Mutational analysis of a nanobody designed against a putative pterin-4-alpha-carbinolamine dehydratase

The target is a putative pterin-4-alpha-carbinolamine dehydratase from a Nitrososphaerota archaeon.

Target sequence: MSVVKLLTKAKIESELKELDGWKLDRDFITKTFEFKTFMAGIRFVNDVAQIAEEEEHHPDIHIRYTTIRLSIQTHSEGGVTEWDIGLARRIENFLHQNPVTMR

Starting nanobody sequence: QVQLQESGGGLVQAGGSLRLSCAASGSSIRYRTVTWYRQAPGKQREWVATMMFGDRKTYASSVEGRFTLSRDNAKNTVYLQMNSLKPEDTAVYYCNLYRARQEYWGQGTQVTVSS

Predicted starting complex, target first:
Amino acid sequence: MSVVKLLTKAKIESELKELDGWKLDRDFITKTFEFKTFMAGIRFVNDVAQIAEEEEHHPDIHIRYTTIRLSIQTHSEGGVTEWDIGLARRIENFLHQNPVTMR
Amino acid sequence: QVQLQESGGGLVQAGGSLRLSCAASGSSIRYRTVTWYRQAPGKQREWVATMMFGDRKTYASSVEGRFTLSRDNAKNTVYLQMNSLKPEDTAVYYCNLYRARQEYWGQGTQVTVSS
């Protein structure tokens, strides 16, 4: 059983340099995605949901028409841990393998 | 513990077909992303195809139209049907899945396509 710990702001910022568009916002990491159609955004949400289930770690998902914002933290720790960075990285790897339209 | 085992590889002539299997134990594949990679001698491992929840399938451009993914949840197995094989498809093929932030790989199965 591993114990997950809050990351320092410096460590988070370093990790986010490799995660294009992800930003630290207080105690969450967040990224906003824009889609050409509502259904493209919904399909992306379903893909993210599957990844989250596999990771056993889930983001907040905000849907505003064709704009999807993901916000991730480890709620039991009240901030950002390696689990949050890992989930973001999994999502970005998926997008690389599935070049769906983001506009 | 999650274990993956690939099978179905072998020697086949160009233009032929093979069906690879990725059998899993210790985790259901039903709600899991299962990915095929391959590695030819002296080359980096490359992505081949991904089977997602809900049977969504994506393929590398080099194999699209020739390779087809399918899944048998009762047998806990993902299949890669490989048609119109080319010498360039010669590689060790691996399947992979993620569970609880860990990545699991099979041992690989050799596919050799002769001209």

All structures are predictions, and whether a mutation strengthens, weakens or maintains binding is decided by computation, not by measurement.

The first mutant carries Phe53Leu and Arg56Asn in CDR2 of the nanobody, and its predicted binding is weaker than that of the starting design, which remains the parent sequence (the best design so far). In the parent, Phe53 rests against target Gln50, and Arg56 forms a salt bridge with target Asp47. Neutral asparagine cannot form that ion pair, which may account for the loss. However, the mutant cannot be placed reliably on the target, and the effects of the two mutations are not separable.

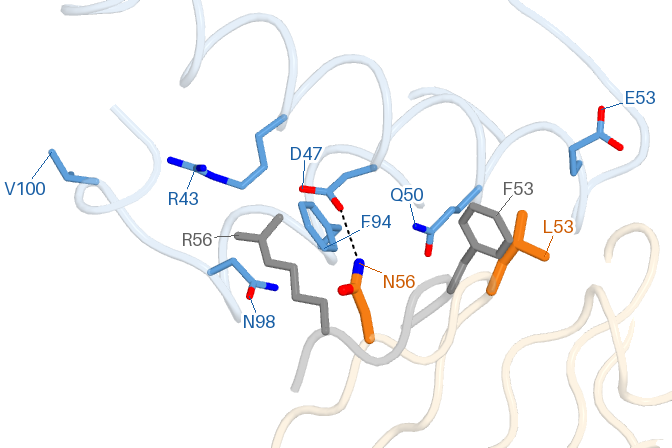
Arg56Asn and Phe53Leu near target Asp47, Gln50 and Phe94, with old side chains in gray, new ones in orange and target residues in blue. Throughout, dashed lines are the polar contacts of just the one model drawn; the text goes by what most predictions agree on, which may be fewer bonds.

Combining Ile29Leu and Arg30Glu in CDR1 with Arg56Ser in CDR2 makes the modelled interaction much weaker. Neither Ile29 nor Arg30 touches the target consistently in the parent, so the Arg56 salt bridge to target Asp47 is the only steady contact directly affected. The mutant has no well-defined binding mode. Removing two arginines and adding a glutamate may also reduce attraction to a site rich in acidic residues.

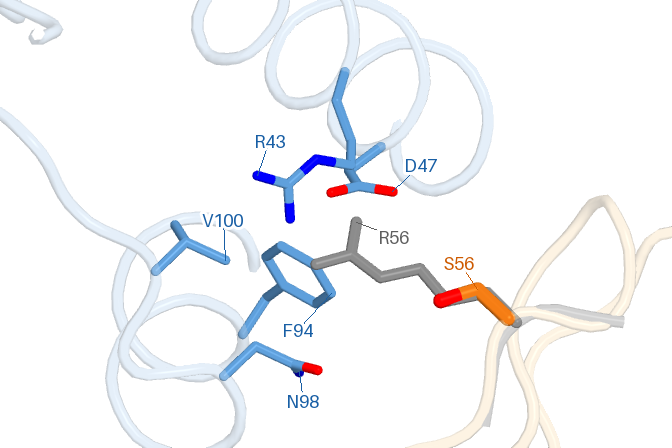
Arg56Ser, superimposed on the parent pose, beside target Arg43, Asp47 and Phe94.

The mutant with Met52Gln in CDR2 and Tyr98Arg in CDR3 is inferior to the parent sequence by the score. Met52 normally lies against target Gln50 and Phe94, and the Tyr98 ring against target Arg90. The new contacts are uncertain, but glutamine is probably a poorer partner for a phenyl ring than methionine, and arginine would bring a second positive charge close to target Arg90.

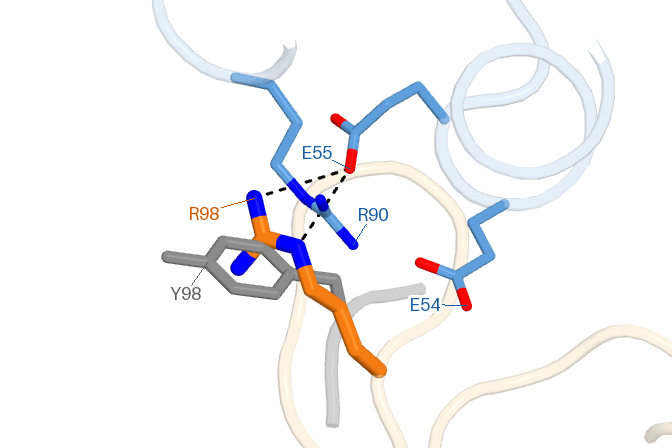
Tyr98Arg with target Glu54, Glu55 and Arg90.

Arg32His in CDR1, together with Ala100Asn and Arg101Tyr in CDR3, is predicted to destabilize the complex severely. In the parent, Arg32 only grazes target Gln50 and Glu54, while Ala100 shares a main-chain hydrogen bond with target Glu54. Arg101 hydrogen-bonds to the backbone of target Glu55 and leans on that residue and target Trp83. The mutations may disturb this close fit of CDR3 along the target backbone, although no dependable model shows which one is responsible.

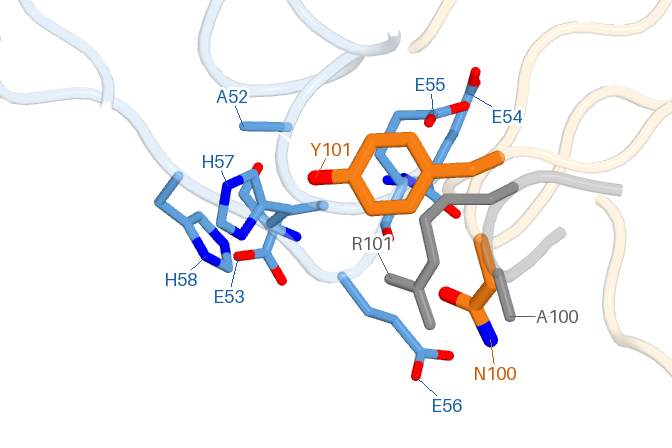
Arg101Tyr and Ala100Asn, overlaid on the parent pose, along target residues Ala52 to His58.

With Tyr98Gly alone, predicted binding is much weaker. Glycine removes the entire side chain that covers target Arg90, and the nanobody no longer adopts a clear position on the target. This single mutation shows that binder position 98 matters to the prediction, probably through the packing of its ring, and perhaps also because glycine makes the base of CDR3 more flexible.

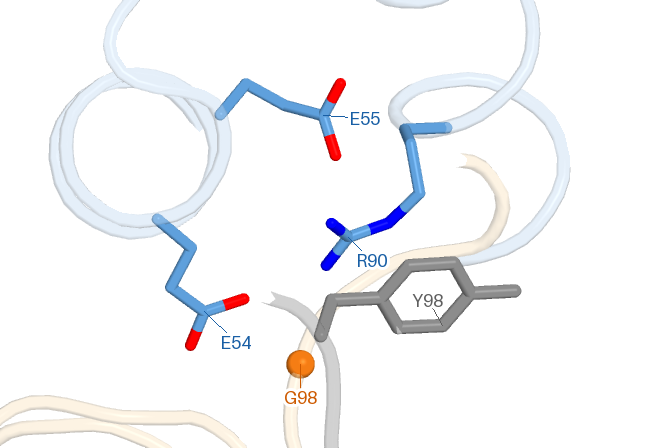
Tyr98Gly, placed on the parent pose, opposite target Glu54, Glu55 and Arg90.

A mutant spanning all three CDRs, with Arg32Asn, Phe53Tyr and Arg101Leu, is inferior by the score. Tyrosine retains a ring like the one that meets target Gln50, whereas the other mutations remove positive charges near target Glu54 and Glu55. Leucine could in principle still lie against target Trp83, but it lacks the reach and hydrogen-bond donors of arginine. The bound arrangement is too uncertain to distinguish these effects.

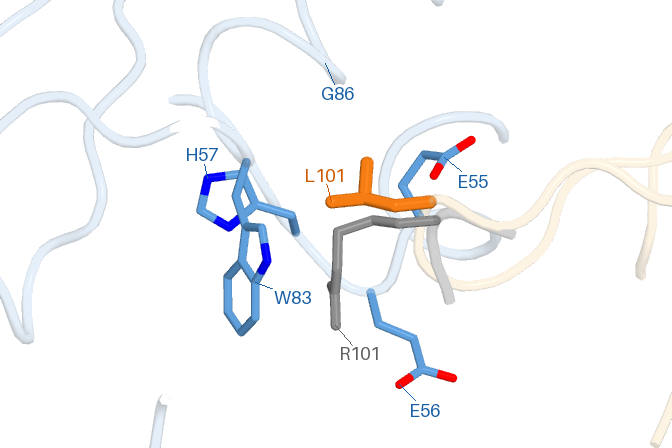
Arg101Leu among target Glu55, Glu56, His57 and Trp83.

When Arg32Met is paired with Arg56Tyr, the modelled interaction gets weaker. Both replacements are bulky but uncharged, and no trustworthy placement emerges for them. Tyrosine cannot reproduce the salt bridge from Arg56 to target Asp47, and methionine removes the charge that Arg32 holds near target Glu54. Size alone therefore seems insufficient at one or both positions.

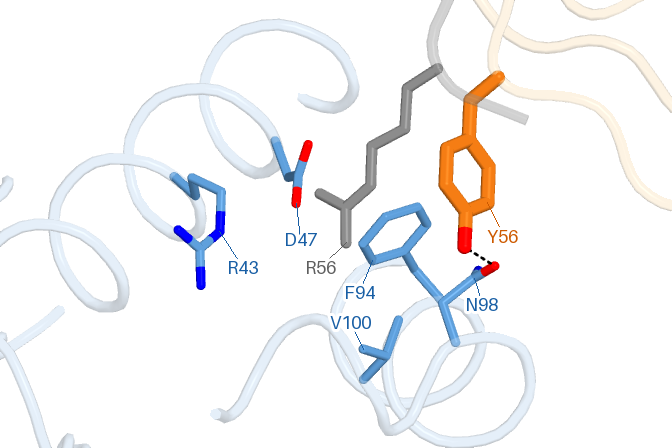
Arg56Tyr near target Arg43, Asp47, Phe94 and Asn98.

The single mutation Arg101Pro is predicted to destabilize the complex greatly. Arg101 supplies a hydrogen bond to the backbone of target Glu55 and a long side chain that reaches target Trp83. Proline has no hydrogen-bond donor and little reach, and it restricts the shape of the loop. Any of these properties could contribute, since the mutant's interface is not reliably defined.

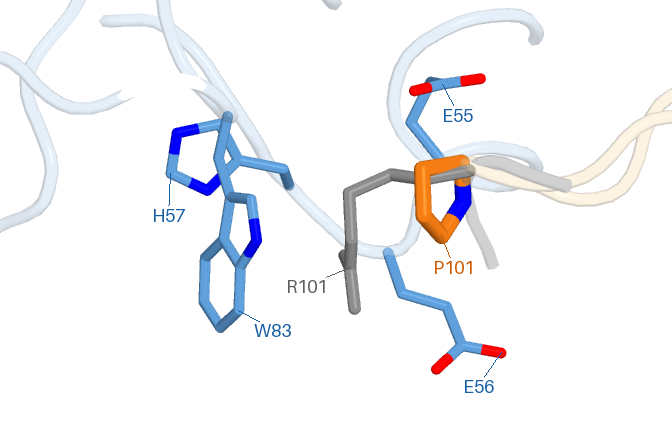
Arg101Pro, superimposed on the parent pose, with target Glu55, Glu56, His57 and Trp83.

Thr33Ser, Met52Lys and Tyr98Thr together give weaker predicted binding. In the parent, Thr33 of CDR1 hydrogen-bonds to target Glu54 through both its backbone and its side chain, and serine could plausibly do the same. Lysine, however, would put a charge where Met52 meets target Phe94, and threonine lacks the ring that covers target Arg90. These explanations rest on chemistry alone, because the mutant has no convincing docked structure.

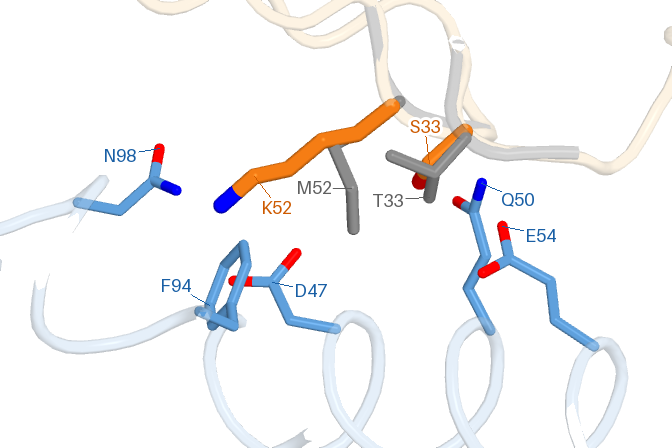
Thr33Ser and Met52Lys, overlaid on the parent pose, near target Gln50, Glu54 and Phe94.

The CDR2 mutant carrying Arg56Ser and Thr58Asn is inferior by the score, so the starting design is still the parent sequence. Serine gives up the ion pair with target Asp47, and asparagine replaces a threonine that both touches and hydrogen-bonds to target Asn98. Whether the new asparagine can keep that bond is unresolved, as the nanobody's orientation is unclear.

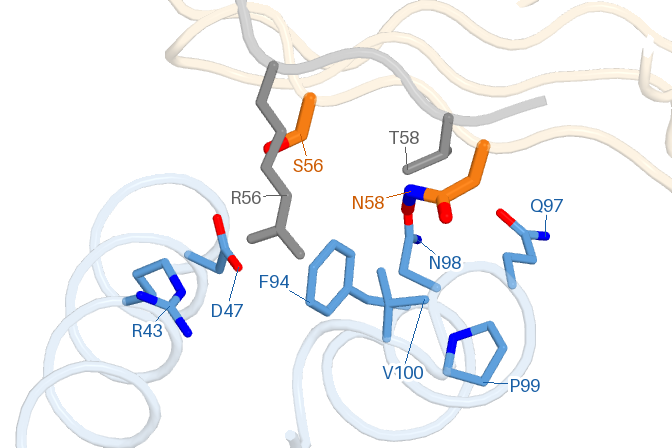
Thr58Asn and Arg56Ser with target Asp47, Phe94, Gln97 and Asn98.

With Phe53His and Tyr98His, the modelled interaction gets stronger, and this mutant becomes the parent sequence. His53 preserves the packing against target Gln50 and adds a hydrogen bond to target Asp47. His98 likewise stays against target Arg90 and gains a hydrogen bond to target Glu55. Histidine appears to suit these helical surfaces because it offers a flat ring along with nitrogens that can bond to neighboring acidic residues. The gain belongs to the pair, as neither mutation is tested alone.

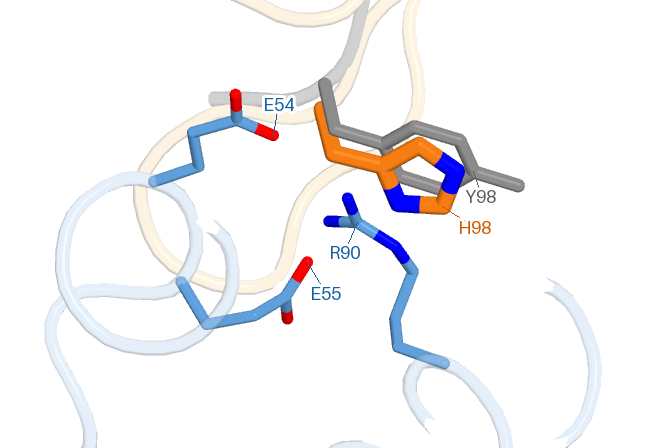
Tyr98His beside target Glu54, Glu55 and Arg90.

On this background, Arg56Lys is predicted to stabilize the complex and is carried forward. In the parent, Arg56 pairs with target Asp47 and hydrogen-bonds to target Thr101, but it also lies close to the positively charged target Arg43. Lysine keeps the salt bridge and loses both other interactions. Relief of charge repulsion may therefore outweigh the lost hydrogen bond. Retaining a cation also distinguishes lysine from the asparagine, serine and tyrosine tried here earlier.

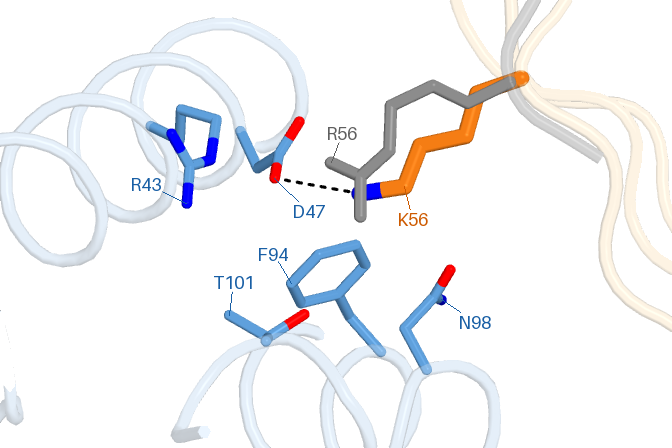
Arg56Lys among target Arg43, Asp47, Phe94 and Thr101.

Arg32Asn, now made on its own, is far inferior to the parent sequence by the score. Arg32 makes only glancing contact with target Gln50 and Glu54, yet the mutant lacks a settled binding mode. The direct contacts do not explain so large an effect. Longer-range attraction to the acidic surface, or support for the conformation of CDR1, is a possible reason.

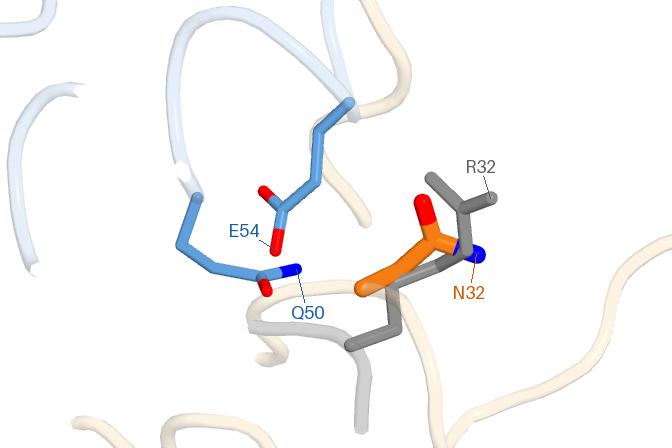
Arg32Asn, placed on the parent pose, next to target Gln50 and Glu54.

For the combination of Arg32Tyr and Arg101Glu, predicted binding is much weaker. Arg101 in the current parent hydrogen-bonds to the backbone of target Glu55 and Glu56 and rests against target His57 and Trp83. Glutamate would bring a negative charge to this already acidic stretch, although its actual position is not established. The loss of Arg32, costly in the preceding mutant, may contribute as well.

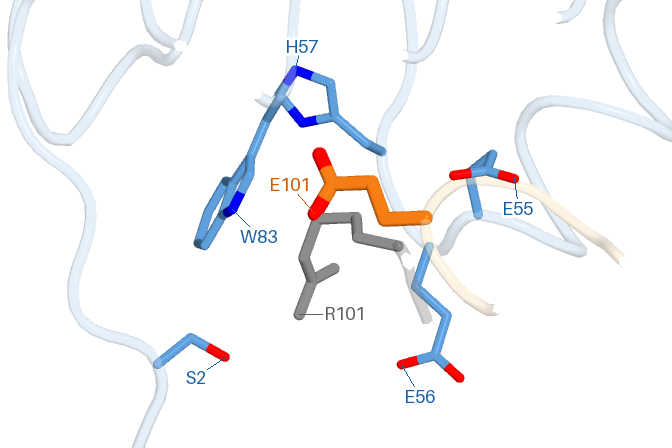
Arg101Glu, overlaid on the parent pose, near target Glu55, Glu56, His57 and Trp83.

The mutant with Thr58Ser in CDR2 and Arg99Lys and Gln102Lys in CDR3 is superior by the score and becomes the parent sequence. Before the change, Thr58 hydrogen-bonds to the backbone of target Gln97 and touches target Asn98, whereas Ser58 hydrogen-bonds to target Asn98. Lys99 brushes target Glu54 and Glu56 as lightly as the arginine does, and position 102 has no persistent contact in either form. The exchange at position 58 is the most visible difference, but the contacts do not establish which mutation helps.

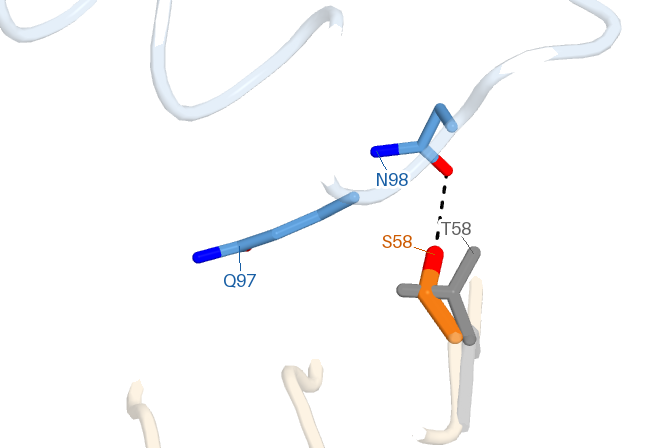
Thr58Ser beside target Gln97 and Asn98.

When Thr33Ala and Arg101Ser are introduced, the modelled interaction gets much weaker. Ala33 keeps the backbone hydrogen bond to target Glu54 but loses the one made by the threonine hydroxyl. Ser101 still bonds to the backbone of target Glu55 and touches target Trp83, but it no longer bonds to the backbone of target Glu56 or reaches target His57. Main-chain pairing thus survives at both positions, which suggests that the side-chain contacts of one or both contribute substantially.

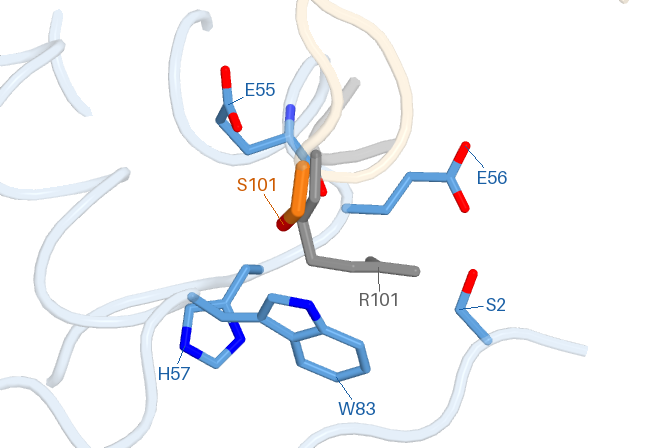
Arg101Ser with target Glu55, Glu56, His57 and Trp83.

The adjacent CDR2 mutations His53Arg and Gly54Gln are predicted to stabilize the complex, and both are kept. In the model of this parent, His53 only lies against target Gln50. Arg53 retains that packing, hydrogen-bonds to the same residue and forms a salt bridge with target Asp47, while Gln54 makes no lasting contact. Target Gln50 also gains hydrogen bonds from binder Thr33 and the backbone of binder Met52, and loses one with the backbone of binder Tyr31. The arginine's contacts offer a plausible explanation, but replacing glycine could also help by stiffening the loop.

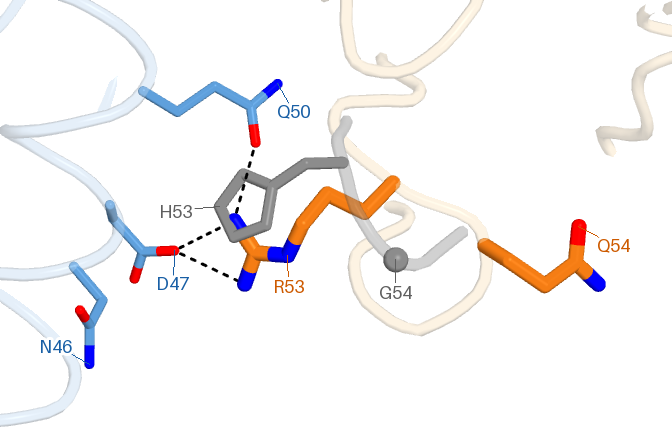
His53Arg and Gly54Gln near target Asn46, Asp47 and Gln50.

This mutant is the best design overall, and its predicted binding is much stronger than that of the starting nanobody. It carries Phe53Arg, Gly54Gln, Arg56Lys, Thr58Ser, Tyr98His, Arg99Lys and Gln102Lys, and its interface is modelled with confidence.

Final nanobody sequence: QVQLQESGGGLVQAGGSLRLSCAASGSSIRYRTVTWYRQAPGKQREWVATMMRQDKKSYASSVEGRFTLSRDNAKNTVYLQMNSLKPEDTAVYYCNLHKARKEYWGQGTQVTVSS

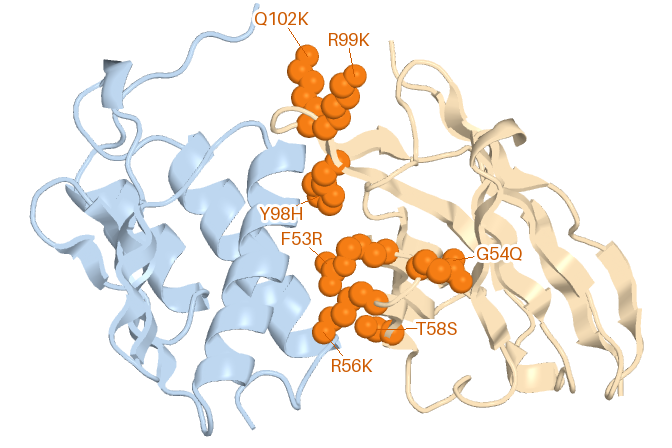
The whole final complex, with the target in pale blue, the nanobody in pale orange and the side chains that differ from the start as orange spheres.

Against this target, the predictions favor a binder that meets acidic residues with positive charges and hydrogen-bond donors. In CDR2, they favor Arg53 and Lys56 as partners for target Asp47, with lysine preferred at position 56, probably because target Arg43 is close. Binder Met52 supplies a flexible nonpolar side chain against target Ile51 and Phe94, and the hydroxyl-bearing Thr33 bonds to target Gln50 and Glu54. A small polar residue at binder position 58 suits target Asn98. Binder Trp47 and Thr50 engage target Gln97, although alternatives to them are untested.

In CDR3, the predictions favor a ring at position 98 against target Arg90. This packing persists in the final model, whereas the histidine's hydrogen bond to target Glu55 does not. They also favor keeping Ala100 and Arg101 along the backbone of target Glu54 to Glu56, with the arginine reaching target Trp83. The clearest changes to avoid, each predicted to weaken binding greatly on its own, are glycine at binder position 98, proline at 101 and asparagine in place of Arg32, despite that arginine's modest contacts. On the less direct evidence of combined mutations, the predictions also disfavor neutral residues at binder position 56, polar or charged residues at 52, and other replacements of Arg32, Thr33 or Arg101.